Scientist: The target is a response regulator receiver domain-containing protein from Pseudomonadota.

Target sequence: MIHPVYLVDDDEAVCKALALLLSTVGITATGFGDPQAFLAEVPKLSPGCLILDIRMPAISGLKLQERLTAQGIDWPTIVISGHGDIEACRRAFRNGAVDFLSKPVDEQDLIDAIQRGQEVLARTLDRRPNRRKRWRCSPR

Starting nanobody, numbered sequentially: EVQLVESGGGLVQAGGSLGLSCSASGLTFSKYSMGWYRQAPGKQREFVARIFSIGVIEYADTVKGRFTISRDNAKNTVYLQMNSLKPEDTAVYYCSSGRLFSPEYWGQGTLVTVSS

Colleague: Every structure and effect on binding here is a computed prediction, presumably a reasonable guess, but never a measurement.

Scientist: The first variant makes I54T and S102I in the binder. Ile54, in CDR2, rests against the target's Leu21 and Gln108, while Ser102, in CDR3, grazes its Pro104. What is the verdict?

Colleague: Detrimental, by prediction, so the starting design remains the incumbent, our best so far. No reliable pose emerges. Threonine may offer too little nonpolar surface, but either edit could be responsible.

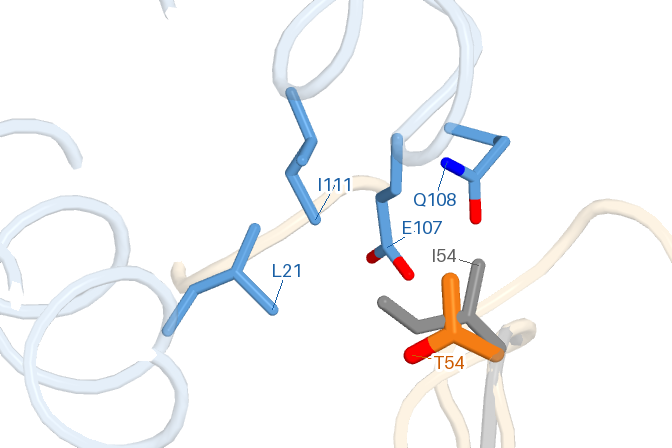
I54T overlaid on the incumbent's pose near Leu21, Glu107 and Gln108, with the old side chain gray, the new one orange and target residues blue. Only one of the repeated predictions is pictured each time, with dashes for its possible hydrogen bonds; the description keeps to bonds found in a majority of the models.

Scientist: Next come S33T and L100R. Ser33 in CDR1 hydrogen-bonds to the target's Glu107, and Leu100 in CDR3 lies against that same glutamate. Should this variant keep, gain or lose binding?

Colleague: It is expected to lose binding, and its placement is uncertain. Arginine might seem a natural partner for glutamate, but the surrounding target surface is largely hydrophobic and may not tolerate a charge. Threonine's extra methyl could also interfere.

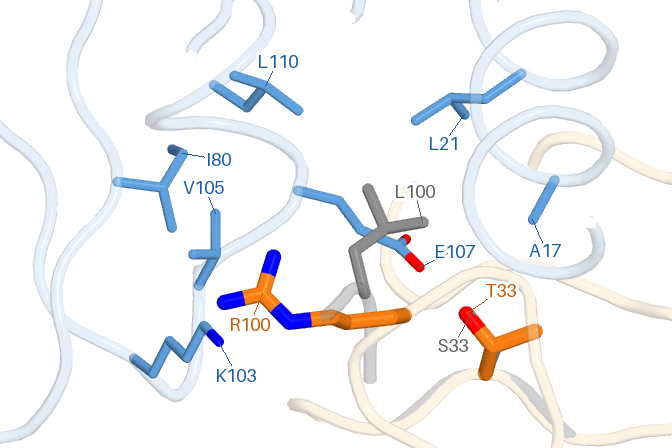
L100R and S33T overlaid on the incumbent's pose near target Leu21, Val105 and Glu107.

Scientist: S33R and S53K replace serines that both hydrogen-bond to the target's Glu107, with Ser53 in CDR2 also making a backbone bond. True or false: this variant binds less well than the incumbent.

Colleague: True, as modelled, and no dependable pose results. Long, basic side chains may not fit where small ones approach the glutamate so closely.

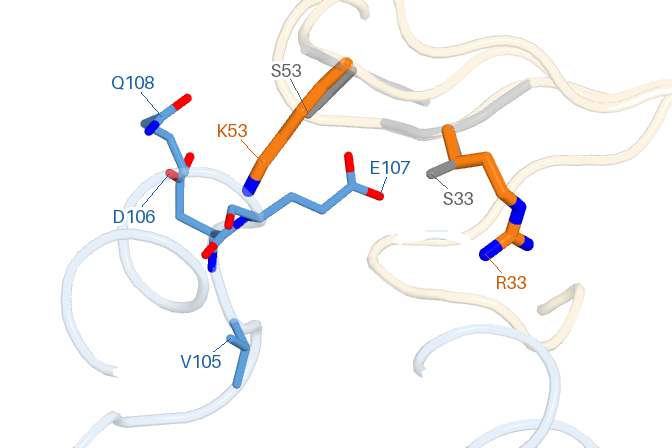
S53K and S33R overlaid on the incumbent's pose near target Asp106, Glu107 and Gln108.

Scientist: Take R50S, F52Y, F101K and S102P. In CDR2, Arg50 brushes the target's Leu20, and Phe52 meets Leu21 and Glu107. In CDR3, Phe101 nestles among the target's Leu7, Val14, Ile80, Lys103 and Val105, and Ser102 skims Pro104. Does this set damage binding?

Colleague: It does; predicted binding suffers and the pose is unresolved. I suspect the cost of putting lysine in Phe101's greasy pocket, though the edits cannot be separated.

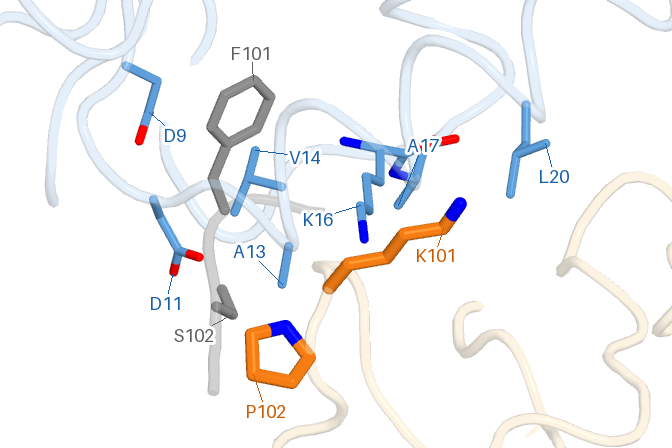
F101K and S102P overlaid on the incumbent's pose near target Asp9, Asp11 and Val14.

Scientist: Glu58 in CDR2 leans on the target's Leu20. Your verdict on E58M alone?

Colleague: Detrimental in the prediction, with no trustworthy pose. Methionine looks a better match for leucine, so the contact does not explain this. Perhaps the negative charge is useful.

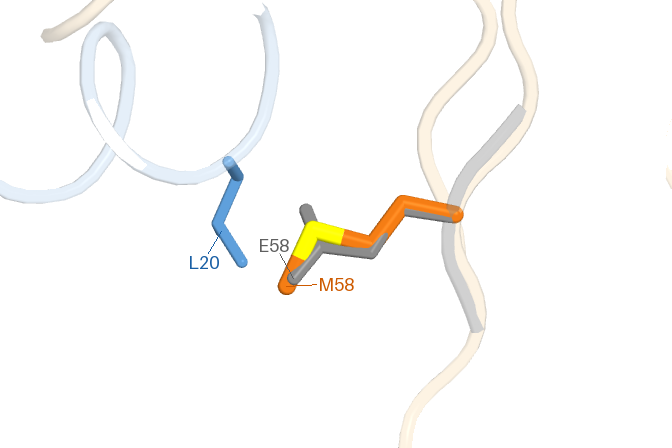
E58M overlaid on the incumbent's pose beside target Leu20.

Scientist: What is expected of I54N with V56T? Ile54 touches the target's Leu21 and Gln108, and Val56, also in CDR2, covers Leu21 and Thr24.

Colleague: A predicted loss of binding, without a settled pose. Both edits put short polar groups beside the target's Leu21, which may leave it poorly covered.

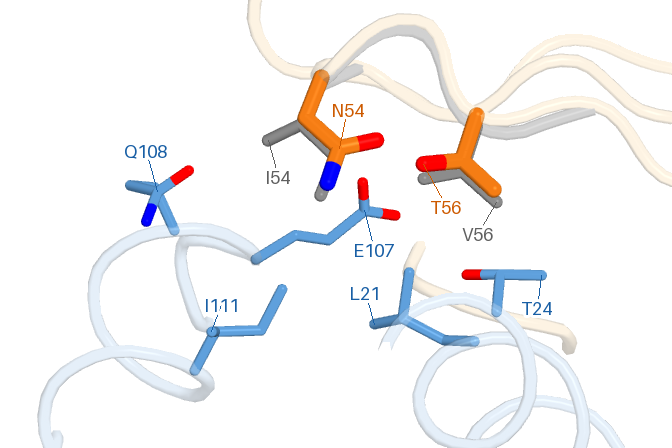
I54N and V56T overlaid on the incumbent's pose near target Leu21, Thr24 and Gln108.

Scientist: I54L alone changes the branching of that same residue against the target's Leu21 and Gln108. True or false: binding falls below the incumbent's.

Colleague: False; predicted binding improves, and this becomes the incumbent. Leu54 lies against the target's Glu107 and Gln108, leaving Leu21, while the binder's Leu100 loses contact with Glu107. Moving the branch outward may let the loop sit more comfortably while staying hydrophobic.

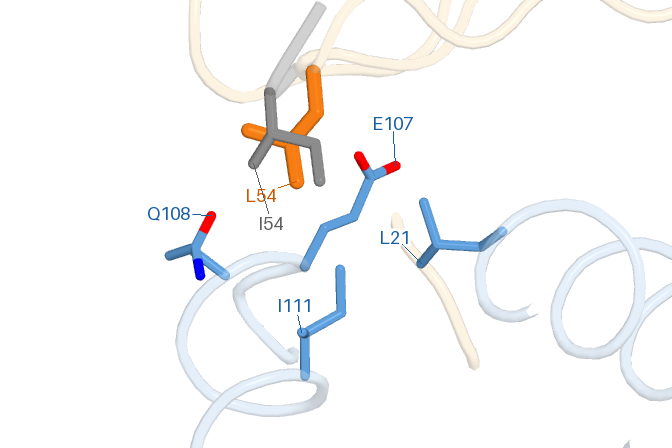
I54L with target Leu21, Glu107, Gln108 and Ile111.

Scientist: In this incumbent, Phe52 contacts the target's Ala17, Leu20, Leu21 and Glu107. Assess whether F52M harms binding.

Colleague: It doesn't; computed binding improves, so Met52 is carried forward. It touches the same residues, so the contacts alone give no reason. A flexible nonpolar chain may follow the helical surface better than a rigid ring.

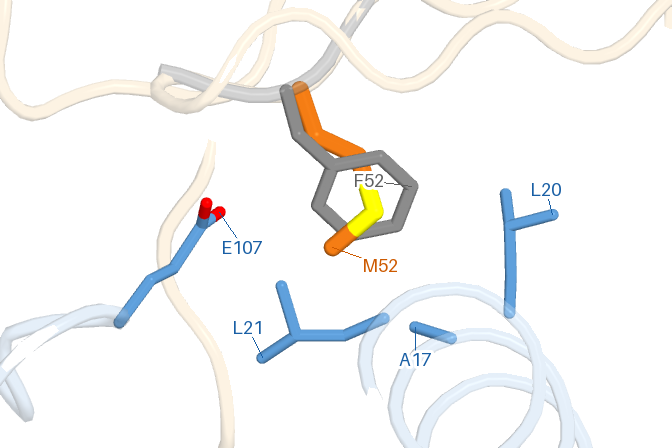
F52M with target Ala17, Leu20, Leu21 and Glu107.

Scientist: Now S53H with R99K. Ser53 hydrogen-bonds to the target's Glu107, while Arg99 in CDR3 rests on Pro104 and forms a salt bridge with Asp106. The verdict?

Colleague: Strongly detrimental, as predicted, with no reliable pose. Histidine may crowd the target's Glu107, or lysine may keep the charge without reproducing arginine's reach and flat packing surface.

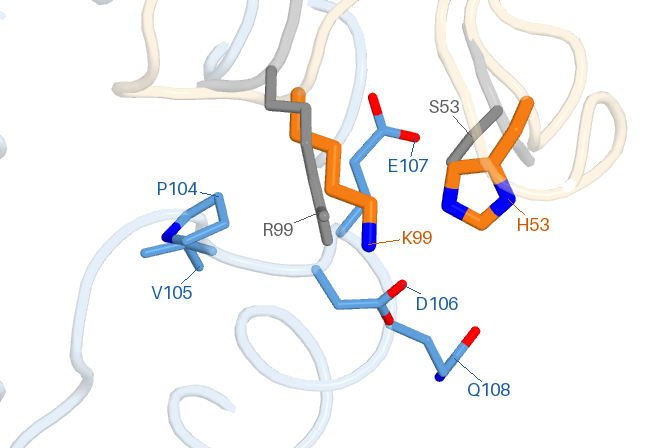
R99K and S53H with target Pro104, Asp106 and Glu107.

Scientist: Met52 spans the target's Ala17, Leu20, Leu21 and Glu107. Would M52H keep, gain or lose binding?

Colleague: It is expected to lose a great deal, and the model cannot place it with confidence. Since phenylalanine is tolerated here, the likely trouble is histidine's polarity against the target's leucines, more than the ring itself.

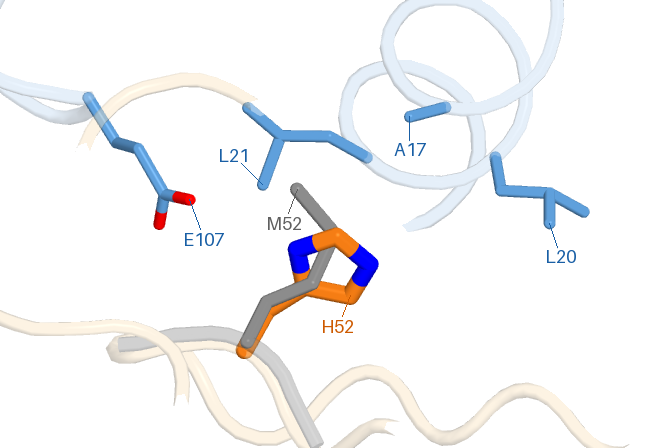
M52H with target Ala17, Leu20, Leu21 and Glu107.

Scientist: Consider S53A and L100I. Ser53 bonds to the target's Glu107 through both side chain and backbone, and Leu100 now touches Ala17. True or false: the pair weakens binding.

Colleague: False; it is predicted to bind better and becomes the incumbent. Ala53 keeps the backbone bond and packs against the target's Glu107, so the hydroxyl appears dispensable. Ile100 reaches the target's Ala17, Leu18, Val105 and Leu110. That fuller hydrophobic contact could explain the gain, though neither edit is isolated.

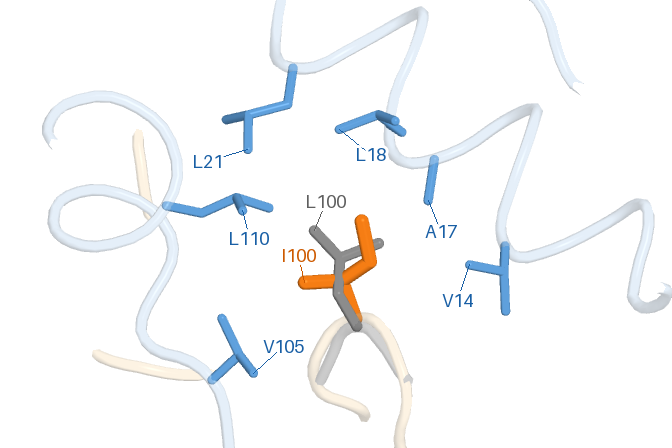
L100I with target Ala17, Leu18, Val105 and Leu110.

Scientist: Next are K31Y, A53H, R99F and I100M. Lys31 in CDR1 forms a salt bridge with the target's Asp106, Ala53 sits against Glu107, Arg99 against Pro104, and Ile100 in the patch around Leu18. Is binding damaged?

Colleague: It is; predicted binding suffers badly, and no convincing pose remains. The variant strips positive charge from beside the target's Asp106 and again puts histidine at binder position 53. Either could matter, but no single edit can be blamed.

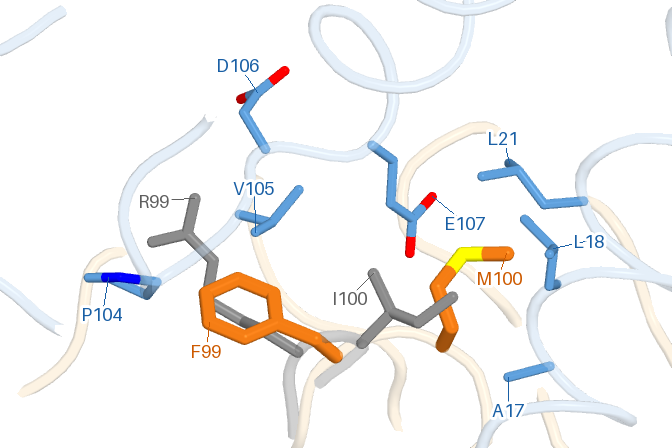
I100M and R99F overlaid on the incumbent's pose near target Leu18, Pro104 and Asp106.

Scientist: Your verdict on E58F with F101Q? Glu58 touches the target's Leu20. Phe101 sits among Leu7, Val14, Ile51, Ile80, Lys103 and Val105, with a backbone hydrogen bond to Lys103.

Colleague: Highly detrimental by prediction, with the pose in doubt. Glutamine probably fills that hydrophobic pocket poorly. Binder position 58 also loses its acid, as in E58M, so both edits may contribute.

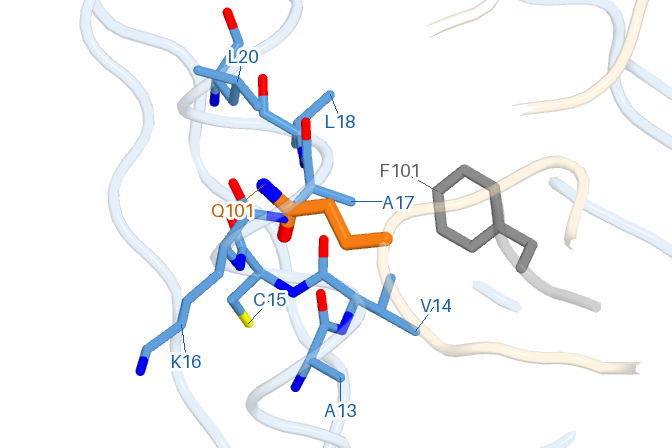
F101Q overlaid on the incumbent's pose near target Val14, Ala17 and Leu18.

Scientist: Another variant combines V56Q, E58D, G98R and I100M. Val56 touches the target's Leu20 and Thr24, Glu58 touches Leu20, and Ile100 meets Ala17, Leu18, Val105 and Leu110. Gly98 in CDR3 has no steady partner. Keep, gain or lose?

Colleague: A predicted gain, and all these edits enter the incumbent. Gln56 lies along the target's Leu20, Leu21 and Thr24, hydrogen-bonding to Thr24 and the Leu21 backbone. Arg98 forms a salt bridge with the target's Asp11. Asp58 stays on Leu20, and Met100 retains Ala17, Leu18 and Leu110 but not Val105. The added polar bonds plausibly help, though the credit belongs to the set.

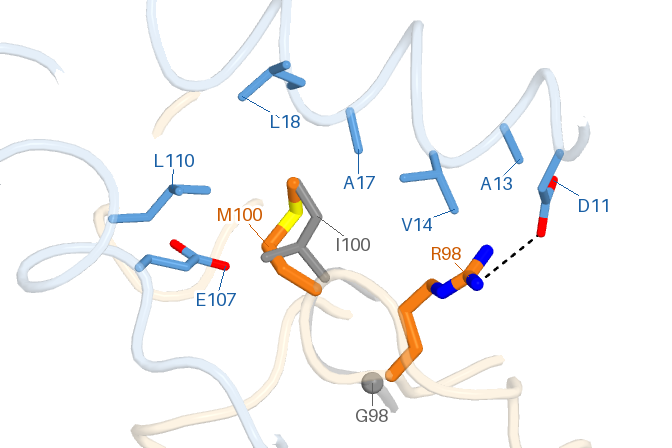
I100M and G98R with target Asp11, Ala17, Leu18 and Leu110.

Scientist: R98F, R99D, M100Y and F101Y rewrite much of CDR3. Arg98 pairs with the target's Asp11, Arg99 rests on Pro104, Met100 lies by Leu18, and Phe101 fills the pocket by Ile80. True or false: binding declines.

Colleague: True, and steeply in the prediction, which gives no firm pose. The salt bridge becomes impossible, an acid arrives near the target's Asp106, and hydroxyls are introduced at hydrophobic sites. Any of these could hurt.

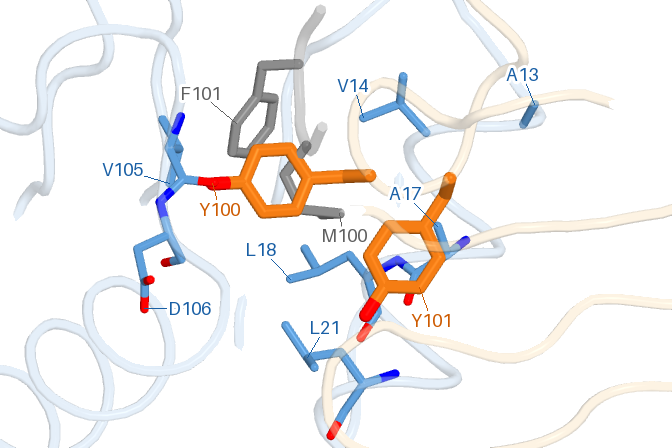
F101Y and M100Y overlaid on the incumbent's pose near target Val14, Leu18 and Val105.

Scientist: M52F and M100L restore starting residues. Met52 contacts the target's Ala17, Leu20, Leu21 and Glu107, and Met100 contacts Ala17, Leu18 and Leu110. Assess whether this harms binding.

Colleague: It does; modelled binding drops sharply. Phe52 misses the target's Ala17, and Leu100 trades Ala17 and Leu18 for Leu21, Val105 and Glu107. The binder's Arg50 and Gln56 leave Leu20, and Gln56 loses its bond to the Leu21 backbone. Arg99 gains a salt bridge to the target's Asp106 and Phe101 gains packing on Lys103, but these apparently cannot offset a looser hold on the helix carrying Ala17.

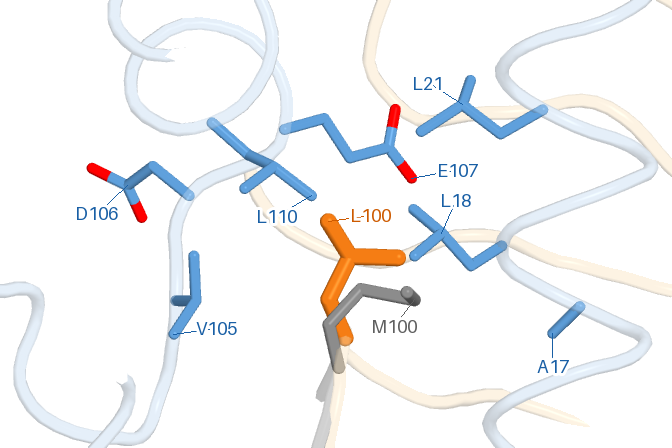
M100L with target Ala17, Leu18, Leu21 and Leu110.

Scientist: Which design comes out best overall?

Colleague: The incumbent carrying F52M, S53A, I54L, V56Q, E58D, G98R and L100M. It is predicted to bind far better than the start, with a confidently modelled interface.

Final sequence: EVQLVESGGGLVQAGGSLGLSCSASGLTFSKYSMGWYRQAPGKQREFVARIMALGQIDYADTVKGRFTISRDNAKNTVYLQMNSLKPEDTAVYYCSSRRMFSPEYWGQGTLVTVSS

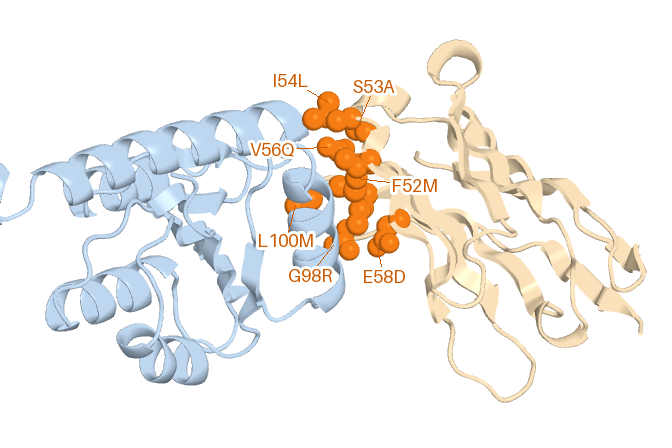
The whole final complex, with the target pale blue, the binder pale orange and side chains that differ from the start as orange spheres.

Scientist: So what does this target want from a binder?

Colleague: The predictions favor a hydrophobic center. Phe101 occupies the pocket lined by the target's Leu7, Val14, Ile51 and Ile80. Methionine at binder position 52 and methionine or isoleucine at 100 cover the helix from Ala17 to Leu21. Beside the target's Glu107, they favor a small residue at 53 and leucine at 54, both offering backbone hydrogen bonds.

Around that center, they favor polar groups with specific partners: the binder's Lys31 with Asp106, Arg98 with Asp11, and Gln56 with Thr24 and the Leu21 backbone. Arg99 stays against the target's Pro104, and position 58 stays acidic.

They argue against histidine at binder position 52 and methionine at 58. Less certainly, because those edits come in groups, they discourage bulk at 33 or 53, short polar residues at 54, and polar or charged replacements at 100 and 101.